# Reshaping a nanobody against a thermostable hemolysin-like protein

Target, a thermostable hemolysin-like protein or one domain of it: MTYQLIDLNHPQRHAVERFICERYWVHFNACLNHLPPRLIAVFEGTQIVAACGMQLAEEAPLFSEYYLNQPLEQPRHKLAEVGSMAVLSGNYLQILFVAIHQAAHDLQRQYLLFTVTRFLQLKLKRLGIQAQALAPAHEQALPESLQNLWGSYYQQQPQVFMAAVQQRWGRNPVACAPRRAAVRQVTMNQVPVSQTKVAI

Starting nanobody: QVQLQESGGGLVQAGGSLRLSCAASGTDIRTNDMGWYRQAPGKQREWVAGILPNDITTYADFVKGRFTISRDNAKNTVFLQMNSLKPEDTAVYYCNREFSRGKQESQPWGKGTQVTVSS

Folding the sequences together gives this model.
């Protein structure tokens, strides 16, 4: 299995977006309409088996910051947010976390911010991933334009967590497949940053 | 239609201050997060600061406490107070909304306001 970084120009971008959006619809009846310009996708052969979004904190405010009562203290160039996590089945969840960790390391991140349901909170604990709870994630913290899109998601008691990238995550390595699509710098001239985030 | 008009730029010596304004129409800044961005010649536009509906503010690392974002809801206006300006802050500054739903009509960027900091 390999993972790939999927920017807006990647040939698989649409397929990865569809994979994430279909899973959110099936599990939550959530209607996602934007994803961040950078995605992570895990492939088994040609099959997408897991995916998520990753937002670098120096490029935009993070979606999970809506839920916080105070600004984050971490340097933004060392911080990324992970969201919109989707798997083909539950047995790919650990591989997704390993891929997230490797991608964060390759992107020189020291901290990951993420908002996860109670189910995923328990899975992180079982996998030995140490994360600090920062705040509950209430839908009322979102601006009105972003409310009522999430189906049953907020019934799953999501919370915002912070984890350090330097700790080990899982035992099975997931290699990044060679990718010639450079991390395309998402610019305000070409892609509005505010329109690229809907998940979590 | 959303329209954003930036003002308040100018020429200032290093260590000086400027206050930028962003007058908004066609959108309610109370219920949307707003942000400031900048673009220097030959560089890509970069995020500077944001203000969320609950008035929590966020800043890029290079700000290091020198800039303060704020808003006046009665005037539907967002501000950027810039203190301790450095020559590397020289850029055209833009305001825009941070997050929006789906494929709603895109928010055009304004013309921006030029900030020039001489050494």
């Amino acid at each position: 299995m390999t993972y790939q970084l999927i920017d807006l120009n990647h040939p698989q971008r649409h397929a990865v977006e569809r994979f994430i959006c279909e899973r959110y619809w099936v599990h939550f009846n959530a209607c996602l309409n934007h994803l961040p310009p950078r995605l992570i996708a895990v492939f088994e052969g040609t099959q997408i088996v897991a995916a998520c979004g990753m937002q670098l904190a120096e490029e935009a405010p993070l979606f999970s910051e809506y839920y916080l009562n105070q600004p984050l203290e971490q340097p933004r160039h060392k911080l990324a947010e992970v969201g919109s996590m989707a798997v083909l089945s539950g047995n790919y969840l650990q591989i997704l976390f390993v891929a997230i960790h490797q991608a964060a390391h390759d992107l020189q991140r020291q901290y990951l911010l993420f908002t996860v349901t109670r189910f995923l909170q328990l899975k992180l604990k079982r996998l030995g991933i140490q994360a600090q709870a920062l705040a509950p994630a209430h839908e009322q913290a979102l601006p009105e334009s972003l409310q009522n899109l999430w189906g049953s998601y907020y019934q799953q008691q999501p919370q915002v967590f912070m984890a350090a990238v330097q700790q080990r995550w899982g035992r099975n390595p997931v290699a990044c497949a060679p990718r010639r699509a450079a991390v395309r710098q998402v610019t305000m001239n070409q892609v509005p940053v505010s329109q690229t985030k809907v998940a979590i | 239609q959303v329209q954003l008009q930036e003002s308040g730029g100018g020429l200032v010596q290093a260590g000086g201050s400027l206050r930028l304004s962003c007058a908004a129409s066609g959108t309610d800044i109370r219920t949307n997060d707003m942000g400031w961005y900048r673009q220097a010649p030959g560089k890509q536009r970069e995020w500077v600061a944001g203000i969320l509906p609950n008035d929590i503010t966020t800043y890029a690392d290079f700000v290091k406490g020198r800039f303060t974002i704020s808003r006046d809801n009665a005037k539907n206006t967002v501000f950027l107070q810039m203190n301790s300006l450095k020559p590397e802050d020289t850029a055209v500054y833009y305001c825009n909304r941070e997050f929006s739903r789906g494929k709603q009509e895109s928010q055009p960027w304004g013309k921006g306001t030029q900030v020039t900091v001489s050494s």

The site combines short helices and loops. Target Tyr66 meets nanobody Asp33, Leu52 and Pro53, while target Pro61 lies against Trp47 and Glu98. Framework Asp61 hydrogen-bonds to target Arg76 and His77, and the backbone of Gly102 to target His34.

All structures and outcomes here are computed predictions, untested by experiment. Numbering is sequential along each chain rather than by antibody convention, and residues are the nanobody's unless assigned to the target. Each variant builds on, and is compared with, the best design so far.

## Tyr59 to Phe, Glu98 to Lys, Gly102 to Phe and Glu105 to Leu

What follows when CDR2 loses a hydroxyl and CDR3 trades acidity for bulk and positive charge?

Prediction: Binding is predicted to be greatly impaired. Glu98 originally rests on target Pro61 and Gly102 bonds to target His34, whereas Tyr59 and Glu105 contribute little contact. The variant finds no reliable placement, leaving the cause unresolved.

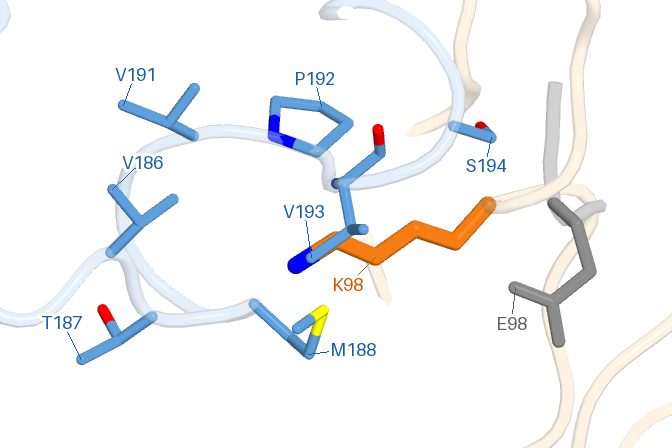
Glu98 to Lys, overlaid on the earlier pose near target Val186, Met188 and Val191, with the old side chain gray, the new orange and target residues blue. The close-ups each come from a single predicted structure, whose polar contacts are dashed; only those that persist from model to model count as bonds in the text.

## Leu52 to Asp, Ile56 to Leu, Phe99 to Ser and Arg101 to His

How does a charge in CDR2 fare alongside smaller CDR3 residues?

Prediction: This variant comes out far behind, without a dependable pose. Before mutation, Leu52 packs against target Glu65 and Tyr66, and Ile56 against target Asn69 to Pro71; the CDR3 pair are peripheral. Aspartate may be repelled by target Glu65, though no mutation is isolated.

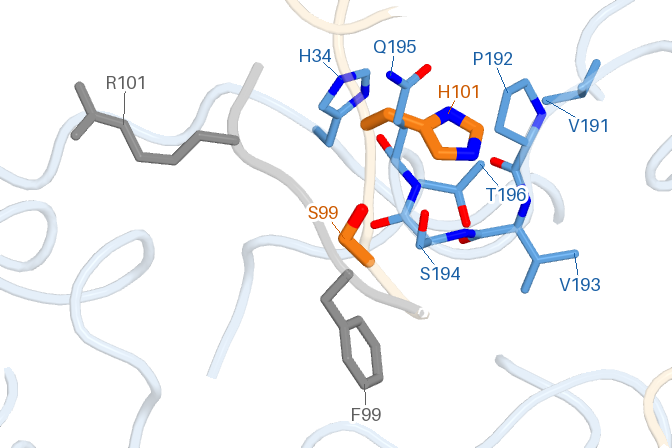
Arg101 to His and Phe99 to Ser, overlaid on the earlier pose near target His34 and Val191 to Thr196.

## Gly102 to Val and Ser106 to Pro

What does stiffening CDR3 do?

Prediction: Predicted affinity is essentially unchanged, and neither mutation is kept. Val102 only grazes target His34, losing glycine's backbone hydrogen bond, and position 106 stays uninvolved. In the shifted pose, Arg101 gains packing on target Pro36 and a salt bridge to target Glu81, possibly compensating.

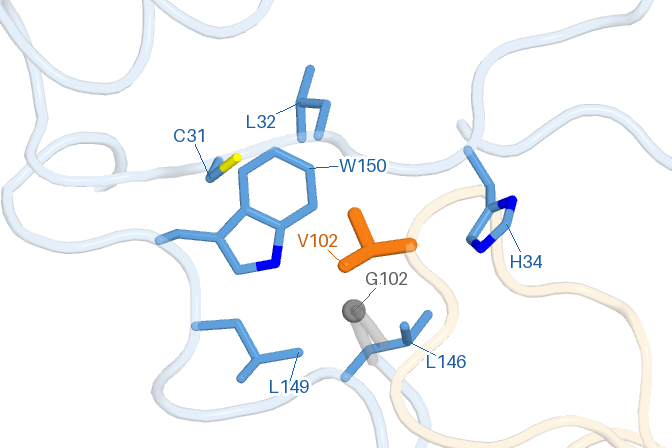
Gly102 to Val near target His34, Leu146 and Trp150, with the old binder overlaid on the new pose.

## Asp33 to Glu

Does the length of this CDR1 acid matter?

Prediction: The variant is predicted to bind more weakly. Both residues pack against and hydrogen-bond to target Tyr66, so contacts alone do not explain the loss. The pose shifts, perhaps to accommodate the extra methylene.

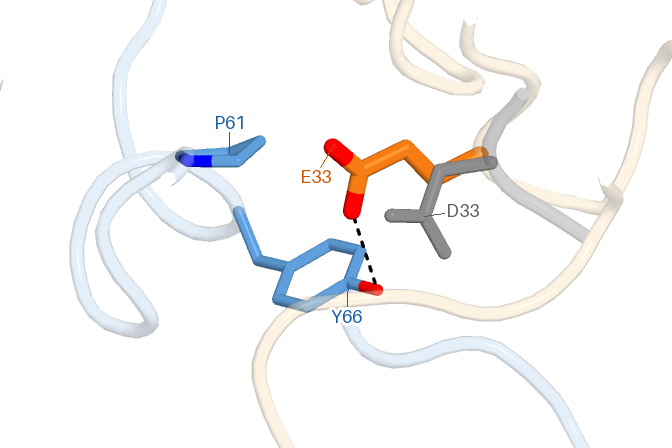
Asp33 to Glu beside target Pro61 and Tyr66.

## Asn54 to Arg and Gly102 to Ser

What comes of a long basic residue in CDR2 and a small polar one in CDR3?

Prediction: Predicted affinity increases, and both mutations are carried forward. Asn54 only brushes target Tyr66 and Leu68; arginine hydrogen-bonds to their backbones and to target Asn69. As the pose moves, position 102 loses its bond to target His34, and Ile56 leaves target Gln70. Arginine's reach and hydrogen-bond donors plausibly explain the gain, although serine may contribute.

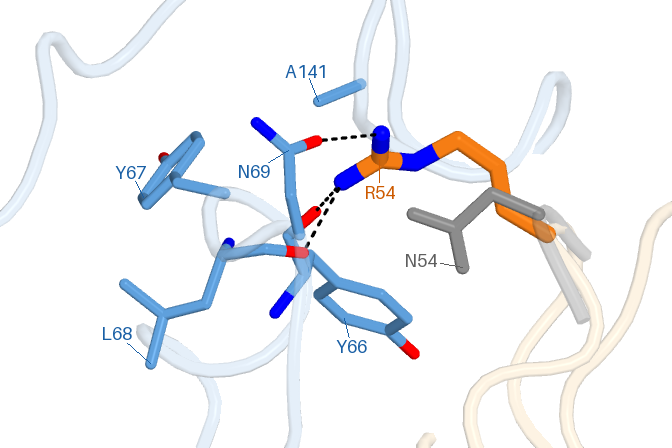
Asn54 to Arg beside target Tyr66, Leu68 and Asn69.

## Thr58 to Val

What happens when a CDR2 hydroxyl becomes a methyl?

Prediction: This mutation is predicted to improve binding and is kept. Threonine skims target Pro61, Glu65 and Arg76, whereas valine packs against that proline. With shape nearly conserved, the gain probably reflects a better match to its nonpolar ring.

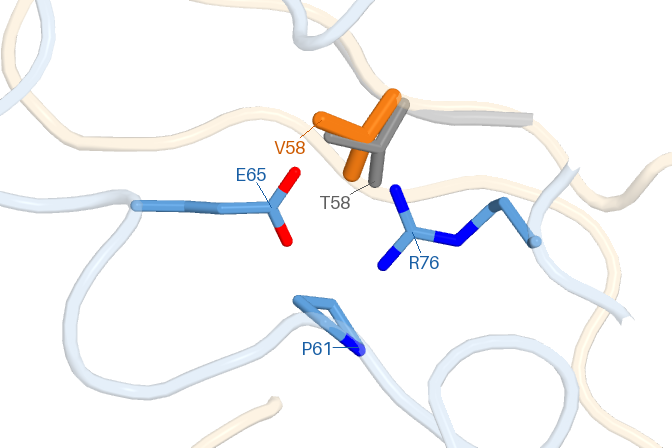
Thr58 to Val near target Pro61, Glu65 and Arg76.

## Ser100 to Pro

How does a ring at this CDR3 position fare?

Prediction: Predicted affinity holds level, so serine stays. A backbone hydrogen bond to target His34 gives way to packing against the same residue, apparently an even exchange.

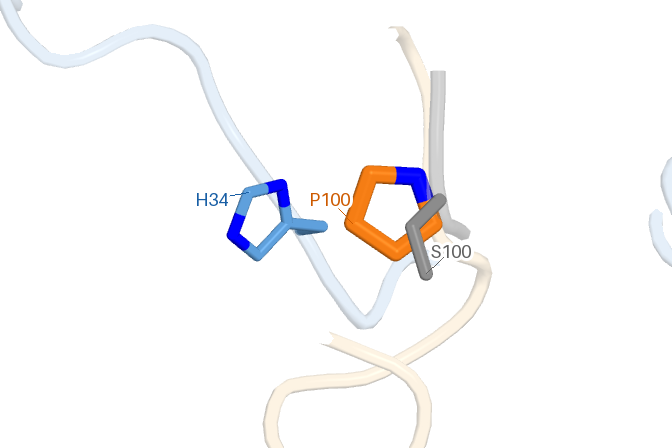
Ser100 to Pro beside target His34.

## Ile56 to Arg

What does another arginine bring to CDR2?

Prediction: The variant comes out about even and is set aside. Packing on target Asn69 is replaced by hydrogen bonds to the backbones of target Glu65 and Leu68. However, the pose shifts and Arg54 loses its bonds, suggesting that the arginines compete for one stretch of backbone.

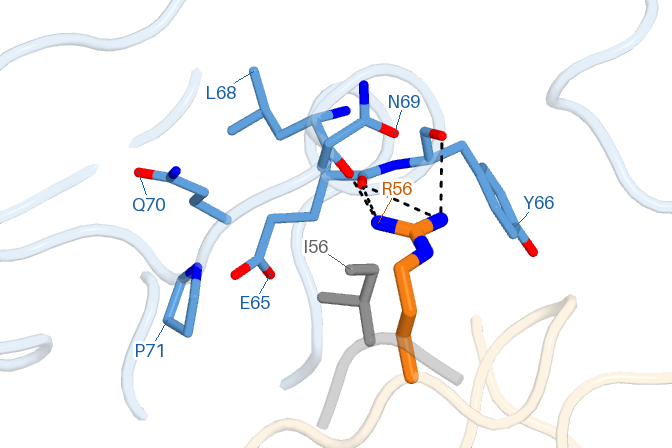
Ile56 to Arg beside target Glu65, Leu68 and Asn69.

## Thr31 to Asp and Arg54 to Asn

What if CDR1 gains an acid while CDR2 regains its asparagine?

Prediction: Predicted affinity decreases sharply. Thr31 packs against target Glu144, where aspartate brings like charges together. Asn54 retains only the backbone bond to target Leu68. Repulsion and lost hydrogen bonds may both matter, despite Ile56 gaining contact with target Gln70 and Pro71 in the altered pose.

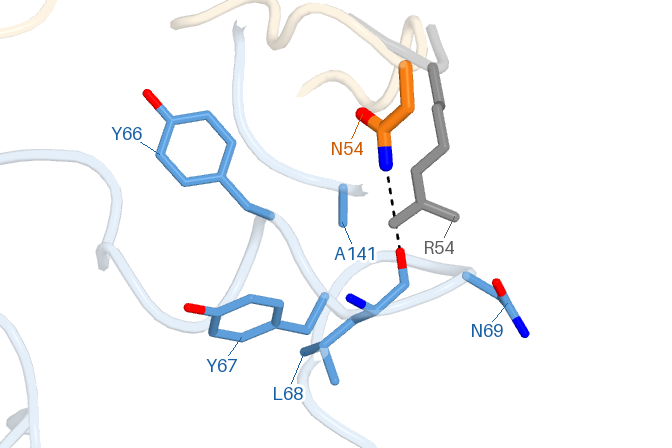
Arg54 to Asn beside target Tyr66, Leu68 and Asn69.

## Pro53 to Ala, Glu98 to Val, Ser100 to Pro and Arg101 to Gly

What results from relaxing CDR2 while removing charges from CDR3?

Prediction: The variant is predicted to bind more tightly and becomes the best design so far. Ala53 preserves packing on target Tyr66 and Pro143, and Val98 on target Pro61, now without a charge beside that ring.

The pose changes. Position 100 leaves target His34 to pack against target Pro61 and Tyr66. Position 101 gives up target Asn33 and Leu146 for a backbone-to-backbone hydrogen bond with target Pro61, perhaps helped by glycine's flexibility. Lys103 gains a salt bridge to target Glu17, while Arg54 and Ile56 release target Asn69. Since Pro100 alone makes no difference, any benefit from it probably depends on its companions.

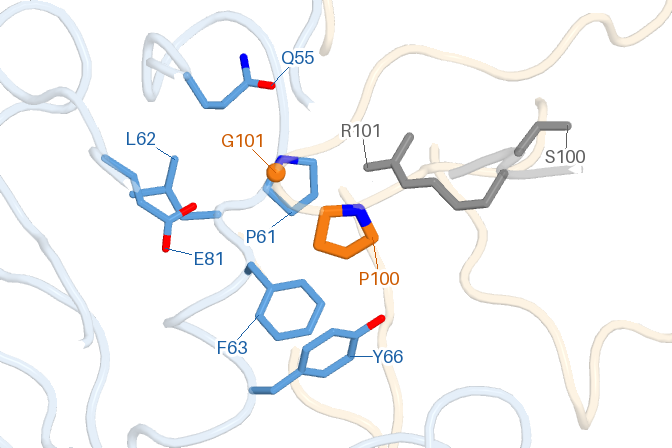
Arg101 to Gly and Ser100 to Pro near target Pro61, Leu62 and Tyr66, with the old binder overlaid on the new pose.

## Asp33 to Thr and Ile56 to Val

How do compact branched residues fare in CDR1 and CDR2?

Prediction: They come out far behind in the prediction. Thr33 still hydrogen-bonds to target Tyr66, but both positions stop packing against it, which may leave the ring poorly covered. Gly101's backbone bond and Lys103's salt bridge also disappear.

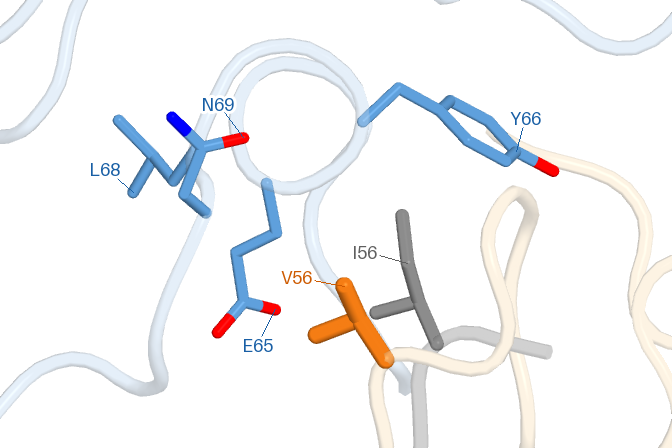
Ile56 to Val near target Tyr66, Leu68 and Asn69.

## Leu52 to Phe and Gly101 to Arg

What does added bulk in CDR2 and CDR3 do?

Prediction: Together these mutations are predicted to impair binding severely. Phe52 retains leucine's partners, target Pro61 and Tyr66, and adds target Glu65. Arg101 abandons target Pro61 for target Ser145 and Leu149. The pose shifts, and Ala53 and Ile56 lose their packing. Either larger residue could be displacing the loops.

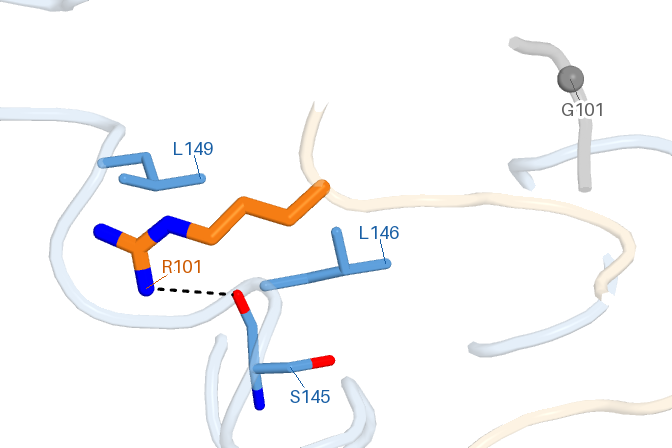
Gly101 to Arg near target Ser145, Leu146 and Leu149, with the old binder overlaid on the new pose.

## Tyr59 to Trp and Ser102 to Ala

Does a larger CDR2 ring matter when CDR3 sheds a hydroxyl?

Prediction: Predicted affinity stays about the same, and neither mutation is adopted. Trp59, like tyrosine, merely skirts the target near its Arg76. Ala102 packs against target His34 as serine does, suggesting that the hydroxyl is dispensable.

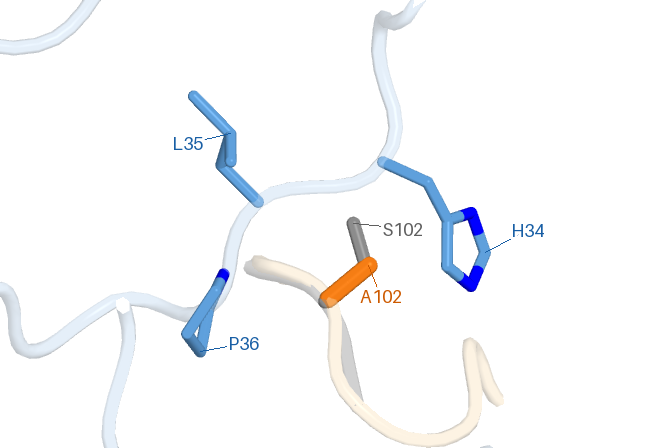
Ser102 to Ala beside target His34, Leu35 and Pro36.

## Asp33 to Ser, Tyr59 to Phe, Pro100 to Ala and Ser102 to Thr

What is the effect of modest changes across all three CDRs?

Prediction: The variant is predicted to bind much more weakly. Phe59 remains marginal, Ala100 still meets target Pro61 and Tyr66, and Thr102 still meets target His34. Ser33 keeps the hydrogen bond to target Tyr66, but it and Ile56 lose packing there. This echoes the Thr33 variant, implicating position 33 without isolating it.

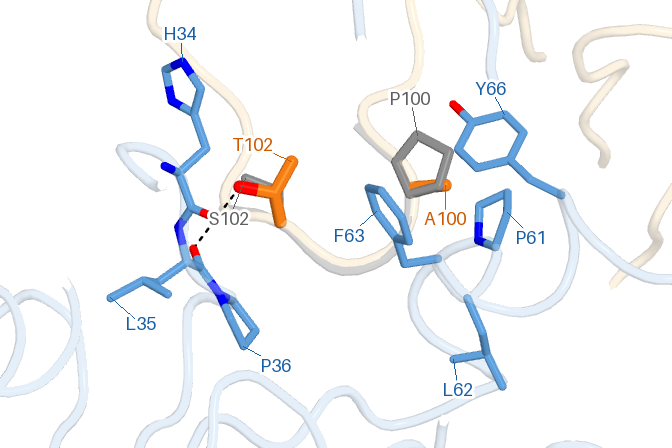
Ser102 to Thr and Pro100 to Ala near target His34, Pro61 and Tyr66.

## Ala53 to Pro

What happens when CDR2 regains its proline?

Prediction: Predicted affinity decreases. Both residues pack against target Tyr66 and Pro143, but with proline Ile56 moves from target Tyr66 to target Asn69, and Gly101 loses its backbone bond. This isolated reversal supports alanine here, perhaps because a less constrained backbone lets neighboring residues settle.

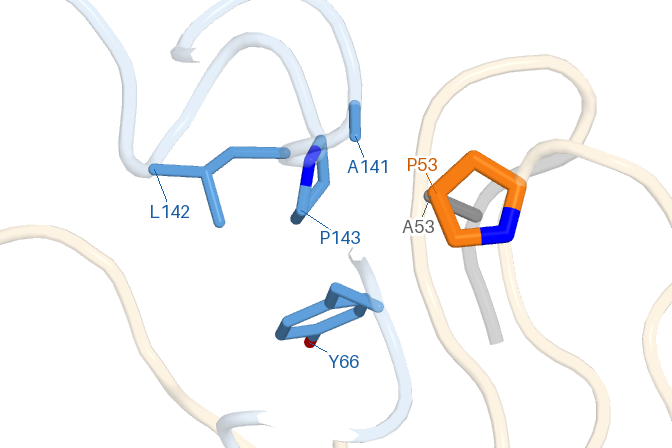
Ala53 to Pro beside target Tyr66 and Pro143.

## Leu52 to Val and Ser102 to Arg

What if CDR2 loses bulk while CDR3 gains it?

Prediction: This pair comes out far behind. Val52 keeps target Tyr66 but loses target Pro61, and Arg102 leaves target His34, only brushing target Asn33. Pro100 and Ile56 also lose their packing. Valine may be too short, arginine too large, or both.

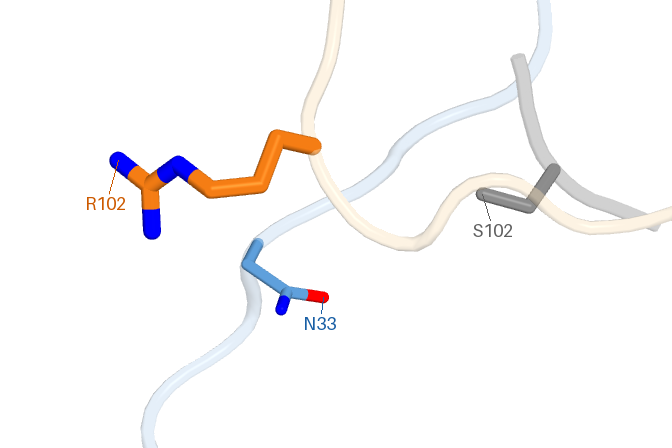
Ser102 to Arg near target Asn33, with the old binder overlaid on the new pose.

## What this target wants from a binder

The overall best design carries Pro53 to Ala, Asn54 to Arg, Thr58 to Val, Glu98 to Val, Ser100 to Pro, Arg101 to Gly and Gly102 to Ser. It is predicted to bind far more tightly than the start, with a confidently modelled interface.

Final nanobody: QVQLQESGGGLVQAGGSLRLSCAASGTDIRTNDMGWYRQAPGKQREWVAGILARDITVYADFVKGRFTISRDNAKNTVFLQMNSLKPEDTAVYYCNRVFPGSKQESQPWGKGTQVTVSS

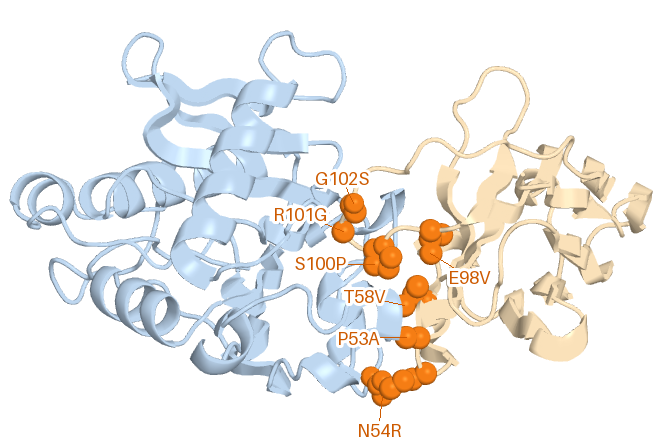
The final complex, with the target pale blue, the nanobody pale orange and side chains differing from the start as orange spheres.

The predictions favor close, largely nonpolar packing around target Pro61 and Tyr66. Trp47, Val58 and Val98 cover the proline; Ala53 and Ile56 meet the tyrosine; Leu52 and Pro100 bridge both. Single mutations support valine at 58, alanine at 53 and aspartate over glutamate at 33.

Around this core, the favored design has Arg54 and Gly101 hydrogen-bonding to target backbone, a small residue at 102 against target His34, and Lys103 pairing with target Glu17. Framework Asp61 holds target Arg76 and His77, although it, Trp47 and Lys103 are never varied.

Less certainly, because these mutations come in combinations, the predictions favor keeping leucine at 52 and avoiding serine or threonine at 33, an acid at 31 near target Glu144, and bulky residues at 101 or 102 in the final loop arrangement.